# Mutations in a minibinder against cytochrome c

The target was cytochrome c from Pseudomonadota, possibly a single domain of it.

Target sequence: MKATALILSLGLLMATAGWADSTGHASHHSGKPSGALPIARQQVAFPARLKTETLANMRDHLLAIQEITAYLAEKQFDVAAEVAETRLGFSSLQRHGAHEVAKVMPEGMRTMGHAMHQAASQLAVTAQTSGATGDISPALRALSRVQRSCVACHSAYALK

Starting binder: MPEWKLRIKIFKSMMDYLDEYGIIPYDPVLFEEALEAVFEAVKDEDLDDDEFEDIVDEILDEYFR

Computed backbone of the complex, before any changes:
Amino acid sequence: MKATALILSLGLLMATAGWADSTGHASHHSGKPSGALPIARQQVAFPARLKTETLANMRDHLLAIQEITAYLAEKQFDVAAEVAETRLGFSSLQRHGAHEVAKVMPEGMRTMGHAMHQAASQLAVTAQTSGATGDISPALRALSRVQRSCVACHSAYALK
Amino acid sequence: MPEWKLRIKIFKSMMDYLDEYGIIPYDPVLFEEALEAVFEAVKDEDLDDDEFEDIVDEILDEYFR
Repeated sequence: MKATALILSLGLLMATAGWADSTGHASHHSGKPSGALPIARQQVAFPARLKTETLANMRDHLLAIQEITAYLAEKQFDVAAEVAETRLGFSSLQRHGAHEVAKVMPEGMRTMGHAMHQAASQLAVTAQTSGATGDISPALRALSRVQRSCVACHSAYALK
Repeated sequence: MPEWKLRIKIFKSMMDYLDEYGIIPYDPVLFEEALEAVFEAVKDEDLDDDEFEDIVDEILDEYFR
């Protein structure tokens, strides 16, 4: 029977219509500071031992984020929650050296560290909820907020 | 119960309390101290949910109210 193939109008193809040239993109893409390219990050001096330990912890944080992403993709929500809380959340403050590092941080850096720990503990809570509901989207949004905290701090501070 | 599970249970209850009373925890040290105080108060106790929440509320009243 041949009656239906000719009714599909071009209206469905409107979503592929070209869009006007992006004259507005120039203002959004020119986020450079005016006149100069200053160093944006505050240099922070740590004692050598604490610097070494902190850099190792930052590598562990990157690994933890990778593991959380992998576990969420495999729907292992309770394991993802455990990694989030013990490696990044408030339970991570039980790790050796956490109190020593806090004492040498500028106040703003310490505040950003707290925000990261809070976002990660919230991810652990949210990942457990995803385990009960089967809905991964809230856990991914919570993971994104953790990563945003990483970016914010790393955009503001550097260890010298 | 593993410590990490107890700590996120406490964390969730603390966040629910702050939201209920409209409290914004501007002081991260105070929040961390309150979490540890709740943890020490409950870690060796066999509490039902009502008893747990009563302890959370009493400690947080002291820290934030």

All structures and changes in binding described here came from computation, not experiment.

## Valine in place of Pro25

This mutation in the binder's loop was predicted to be advantageous and was carried forward. Neither residue touched the target consistently, so contacts did not explain the gain. Removing proline's ring may have let the loop settle differently.

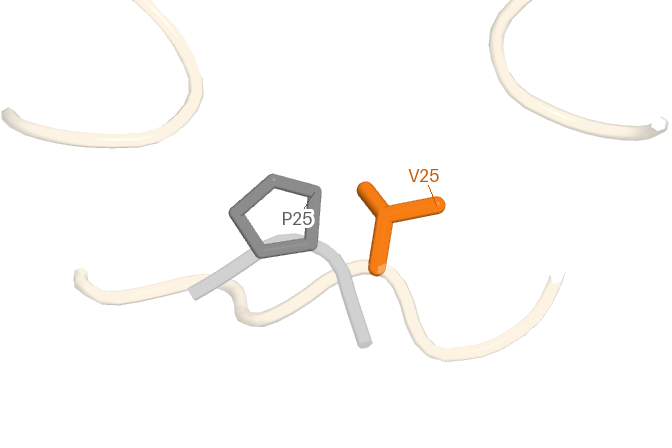
Valine in place of Pro25, with the old side chain gray and the new one orange; target residues, blue in the close-ups, are too distant to appear here. Here and below, any dashes link polar atoms that lie close in one sampled model; the description keeps to bonds found in a majority of the models.

## Tyrosine in place of Phe31, lysine in place of Glu32

This candidate was a far poorer predicted binder and was dropped. Both original residues, in the binder's second helix, had rested against target Phe90 and His114, and Glu32 had hydrogen-bonded to that histidine. No reliable complex emerged, so the added hydroxyl and the reversed charge both remained suspects.

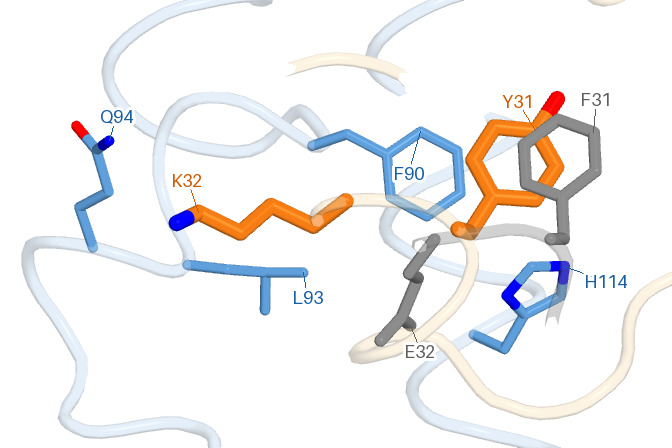
Tyrosine in place of Phe31 and lysine in place of Glu32, with target Phe90, Leu93, Gln94 and His114.

## Serine in place of Phe11, aspartate in place of Met15

The modelled interaction got much weaker, and the pair was rejected. From the binder's first helix, Phe11 had covered target Phe90, Gln118, Ser121, Gln122 and Val125, while Met15 met Gln118. Small polar replacements would bury less surface, though the candidate's placement was too uncertain to confirm this.

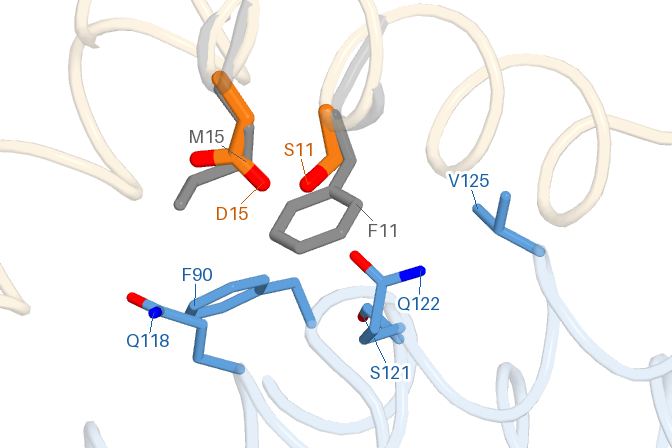
Serine in place of Phe11 and aspartate in place of Met15, overlaid on the earlier pose with target Phe90, Gln118, Ser121 and Val125.

## Methionine in place of Ile8, valine in place of Glu32

These mutations were predicted to be severely damaging and were not kept. Ile8, in the first helix, had fitted against target Glu85, Ala124 and Gln128. Methionine is more flexible, and valine cannot reproduce Glu32's hydrogen bond to target His114. Without a dependable model, neither could be singled out.

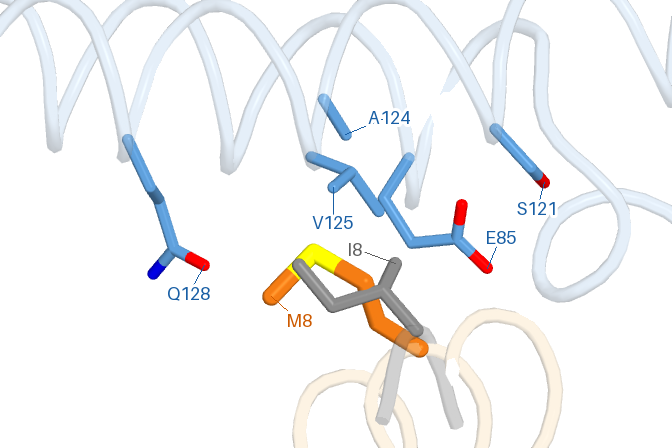
Methionine in place of Ile8, with target Glu85, Ala124, Val125 and Gln128.

## Glutamate in place of Arg7

This first-helix mutation alone made a far poorer predicted binder and was discarded. Arg7 had lain against target Ser91, while the glutamate candidate found no convincing position. Repulsion from the target's nearby Glu85 was a possible cause.

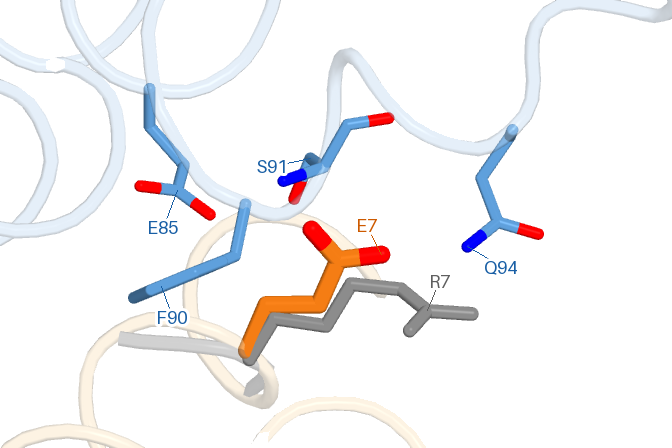
Glutamate in place of Arg7, overlaid on the earlier pose with target Glu85, Phe90, Ser91 and Gln94.

## Methionine in place of Phe11, lysine in place of Glu36

Modelled binding weakened sharply, so the best design so far stood. Methionine kept position 11 hydrophobic but lacked the flat ring that had met target Phe90 and Val125. Lysine reversed the charge of a second-helix residue that only grazed target Gln94. The unreliable model could not separate their effects.

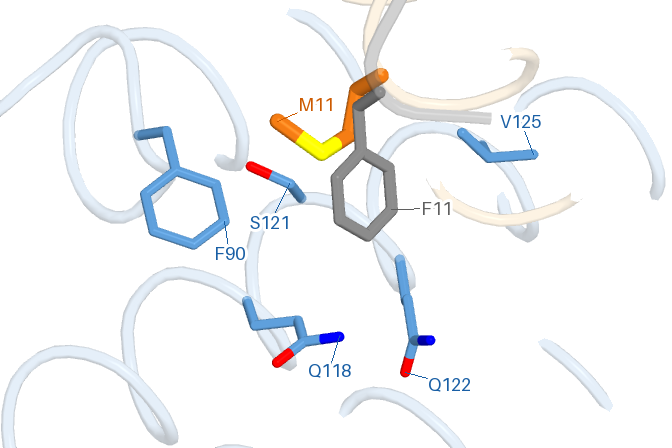
Methionine in place of Phe11, with target Phe90, Gln118, Ser121, Gln122 and Val125.

## Arginine in place of Lys5, glutamate in place of Ile8

This first-helix pair was predicted to be highly damaging and was dropped. Lys5 had formed a salt bridge with target Asp78, which arginine could in principle preserve. Glutamate put a negative charge where Ile8 had touched target Glu85, making it the likelier culprit, though no trustworthy complex showed this.

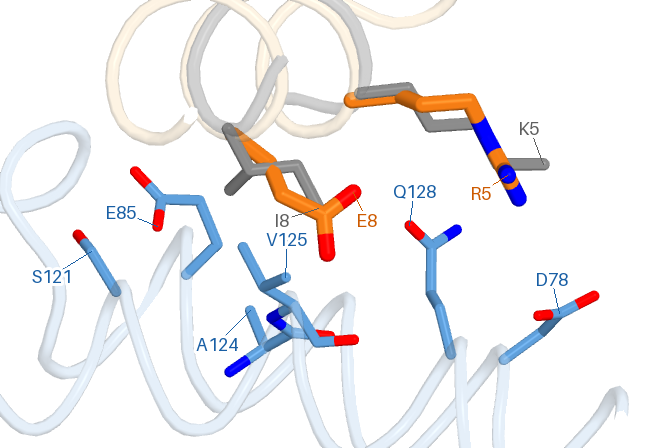
Arginine in place of Lys5 and glutamate in place of Ile8, with target Asp78, Glu85, Ala124 and Gln128.

## Arginine in place of Trp4

The candidate was a much poorer predicted binder and was set aside. Trp4, early in the first helix, had spread across target Ala81, Glu82, Glu85 and Thr86. Arginine yielded no credible docking despite these acidic neighbours, suggesting that the broad ring mattered more than complementary charge.

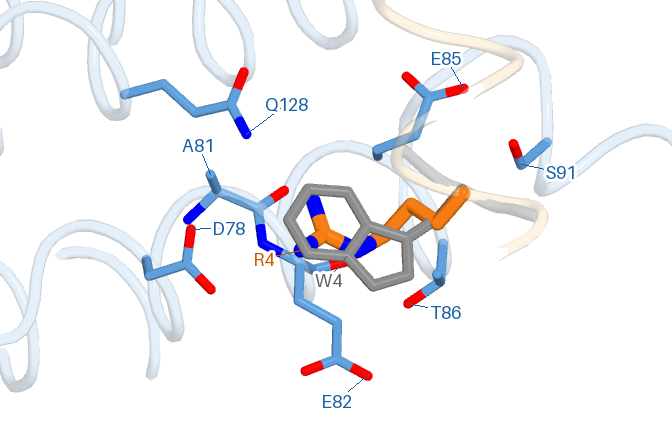
Arginine in place of Trp4, overlaid on the earlier pose with target Ala81, Glu82, Glu85 and Thr86.

## Aspartate in place of Phe11, asparagine in place of Glu36

The modelled interaction got stronger, and this became the best design so far. Asp11 still touched target Phe90 and hydrogen-bonded to Ser121, although it sat near the like-charged Glu85. Asn36, like the glutamate, only brushed target Gln94.

The binder also shifted. Arg7 reached target Glu85, Ile8 reached Ala81 and Met15 reached Ser121, while Trp4 left Ala81, Glu85 and Thr86. The gain could not be assigned to either mutation, but a ring at position 11 was evidently not indispensable.

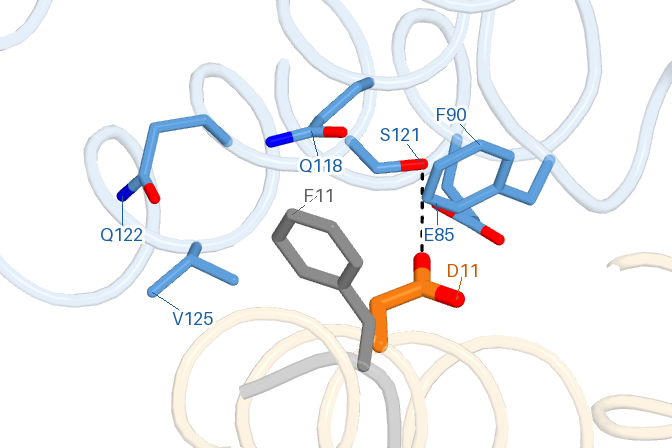
Aspartate in place of Phe11, with target Glu85, Phe90, Ser121 and Val125.

## Arginine in place of Trp4, glutamine in place of Asp11

Together these were predicted to be very damaging and were rejected, with no reliable complex to inspect. In the shifted arrangement, Trp4 had leaned on target Asp78 and Glu82, and Asp11 had bonded to Ser121. Arginine at position 4 had already been unfavorable alone, so little could be concluded about glutamine.

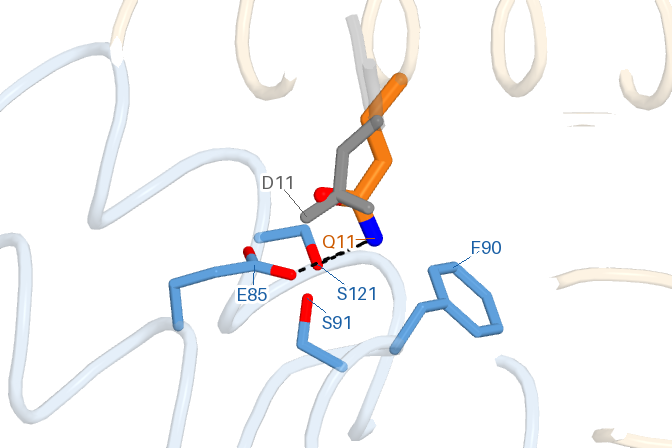
Glutamine in place of Asp11, with target Glu85, Phe90, Ser91 and Ser121.

## Phenylalanine in place of Asp11, serine in place of Glu32

This candidate was a better predicted binder and was carried forward. The restored ring again covered the target from Phe90 to Val125, with no acid left there to repel Glu85. Trp4 regained its earlier contacts, and the new ones made by Arg7, Ile8 and Met15 disappeared.

Ser32 stayed against target Leu93 but gave up the hydrogen bond that Glu32 had by then formed with His99. Better burial at position 11 may have helped, but neither mutation was tested alone.

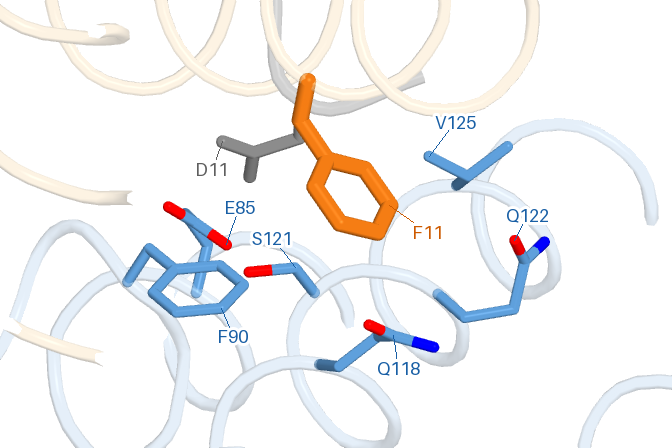
Phenylalanine in place of Asp11, with target Phe90, Gln118, Ser121, Gln122 and Val125.

## Threonine in place of Val25, histidine in place of Glu33

The modelled interaction became far weaker, and neither mutation was kept. The loop's Val25 had come to lie against target His114 and to bond to it through the backbone, while Glu33, in the second helix, skimmed His99. Threonine added polarity and histidine removed a negative charge, but the uncertain placement left the cause open.

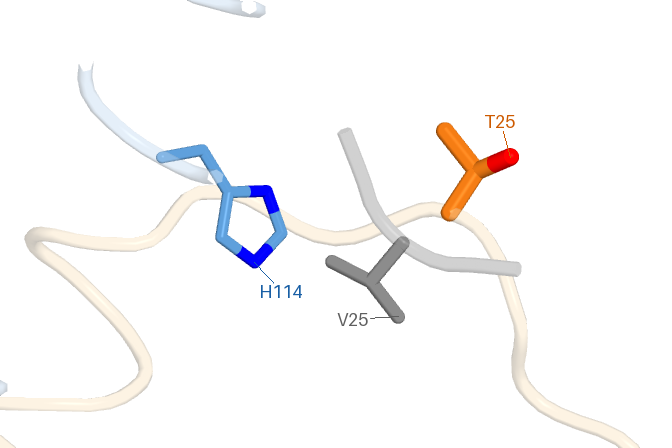
Threonine in place of Val25, with target His114.

## Phenylalanine in place of Tyr26

This loop mutation was predicted to be strongly damaging and was discarded. Tyr26 had rested on target Thr111, whereas phenylalanine met His114, and the binder's Pro28 lost touch with target Arg110. Only a hydroxyl had been removed, so that group may have helped to position the loop.

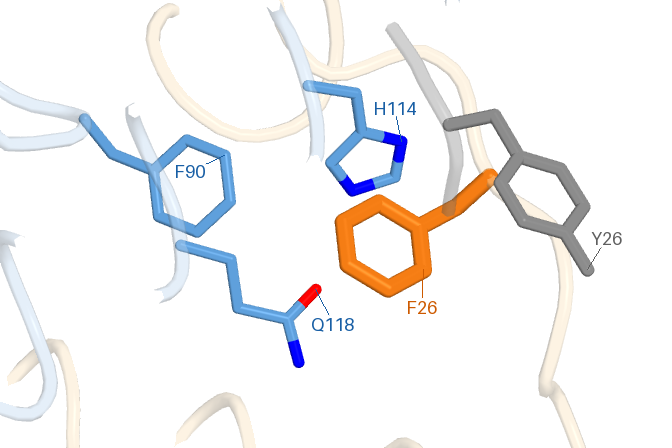
Phenylalanine in place of Tyr26, with the old binder overlaid on the new pose beside target Phe90, His114 and Gln118.

## Methionine in place of Phe31, aspartate in place of Glu33

The result was a better predicted binder, which became the best design so far. Met31 preserved the contacts with target Phe90 and His114, and the shorter Asp33 hydrogen-bonded to Gln94 and His99. The binder's Asp27 gained a backbone bond to target His114, Pro28 reached Phe90 and Ile8 reached Ala81.

Meanwhile Trp4 left target Glu85 and Thr86, and Lys5 lost its salt bridge to Asp78. A closer fit of the loop and second helix apparently outweighed these losses.

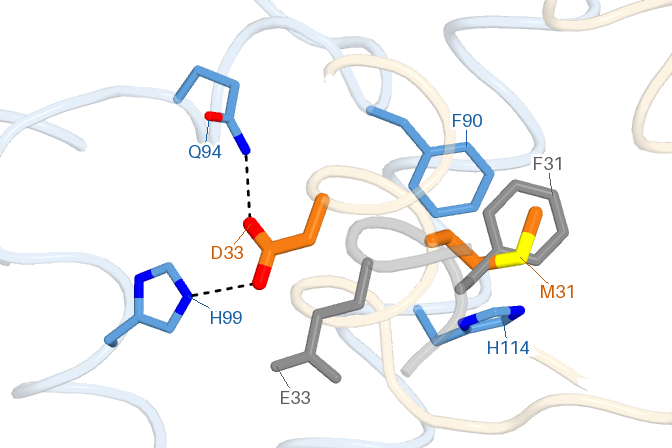
Methionine in place of Phe31 and aspartate in place of Glu33, with target Phe90, Gln94, His99 and His114.

## Glutamine in place of Pro28, glutamate in place of Asp33

Modelled binding got weaker, and the pair was not adopted. Pro28, at the start of the second helix, had nestled among target Phe90, Leu93, Arg110, Gly113, His114 and His117. Glutamine added hydrogen bonds to both histidines but lost Phe90 and Arg110, while Glu33 bonded to His99 without Gln94. The binder's Trp4, Tyr26 and Met31 also lost contacts, suggesting that the new bonds did not make up for a looser fit.

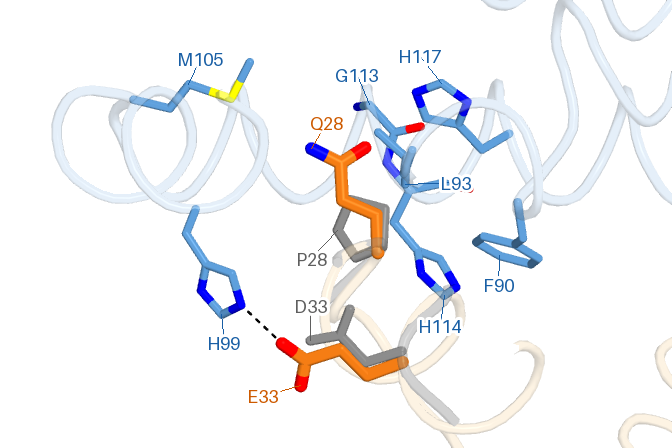
Glutamine in place of Pro28 and glutamate in place of Asp33, with target Phe90, Leu93, His99, His114 and His117.

## Arginine in place of Leu35

This second-helix mutation gave a far poorer predicted binder and was dropped. Leu35 had made only light contact with target Glu85, Phe90 and Ser91, which hardly explained the loss of any dependable complex. A long, charged side chain may have crowded the interface or disturbed the binder's fold.

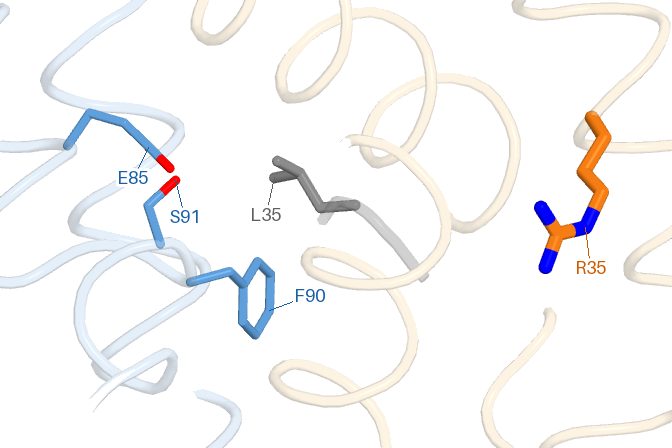
Arginine in place of Leu35, overlaid on the earlier pose with target Glu85, Phe90 and Ser91.

## Serine in place of Phe11, tyrosine in place of Ser32

These mutations were predicted to be heavily damaging and were rejected. Ser11 hydrogen-bonded to target Glu85 but abandoned the surface the ring had covered. Ser32 had bonded to target Gln94 and the backbone of Phe90; the bulkier tyrosine lost Phe90 and lay along Leu93, Gln94 and His99. The binder's Met15 and Leu35 gained contacts, but Trp4, Asp27 and Pro28 lost some, so either end of the interface could have been responsible.

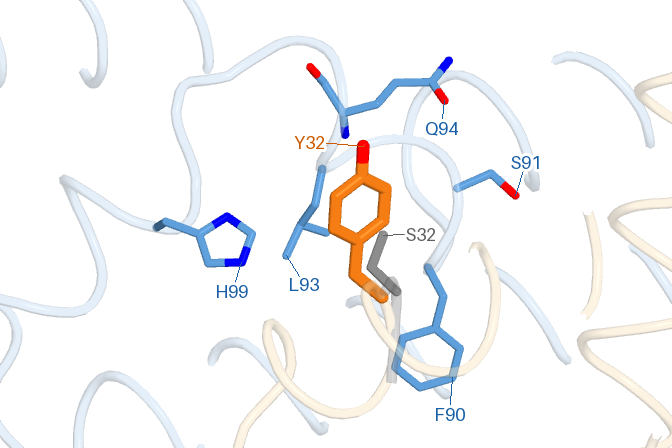
Tyrosine in place of Ser32, with target Phe90, Leu93, Gln94 and His99.

## The final design and what the target wants

The best design overall carried Val25, Met31, Ser32, Asp33 and Asn36, with Phe11 restored. It was a far better predicted binder than the start, and its interface was modelled with confidence.

Final sequence: MPEWKLRIKIFKSMMDYLDEYGIIVYDPVLMSDALNAVFEAVKDEDLDDDEFEDIVDEILDEYFR

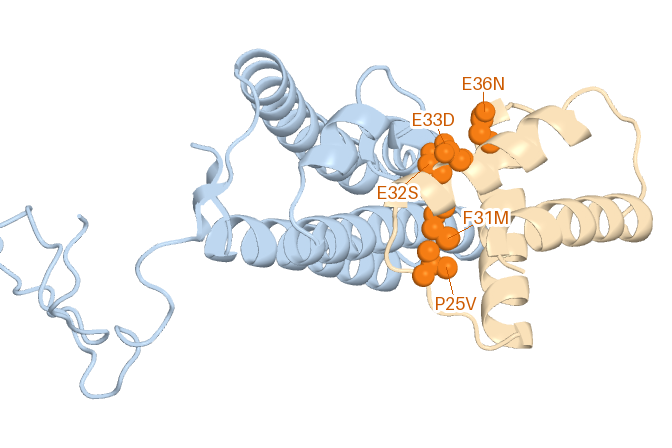
The final complex, with the target pale blue, the binder pale orange and side chains that differ from the start as orange spheres.

On the binder's first helix, the predictions favored large or nonpolar side chains: Trp4 against target Asp78, Ala81 and Glu82, Ile8 against Ala124 and Val125, and Phe11 between Phe90 and Val125. Aspartate at position 11 was workable in a shifted arrangement alongside Asn36.

Around target His114 and Phe90, they favored Val25 and Tyr26 in the loop, compact Pro28 and hydrophobic Met31. Short polar residues, Ser32, Asp33 and Asn36, supplied hydrogen bonds to target Gln94, with Asp33 also reaching His99.

The clearest things to avoid, each predicted to be damaging alone, were arginine at position 4 or 35, glutamate at 7 and phenylalanine at 26. Serine at 11, methionine or glutamate at 8, and lysine, valine or tyrosine at 32 fared badly only in pairs, so the case against them was less certain.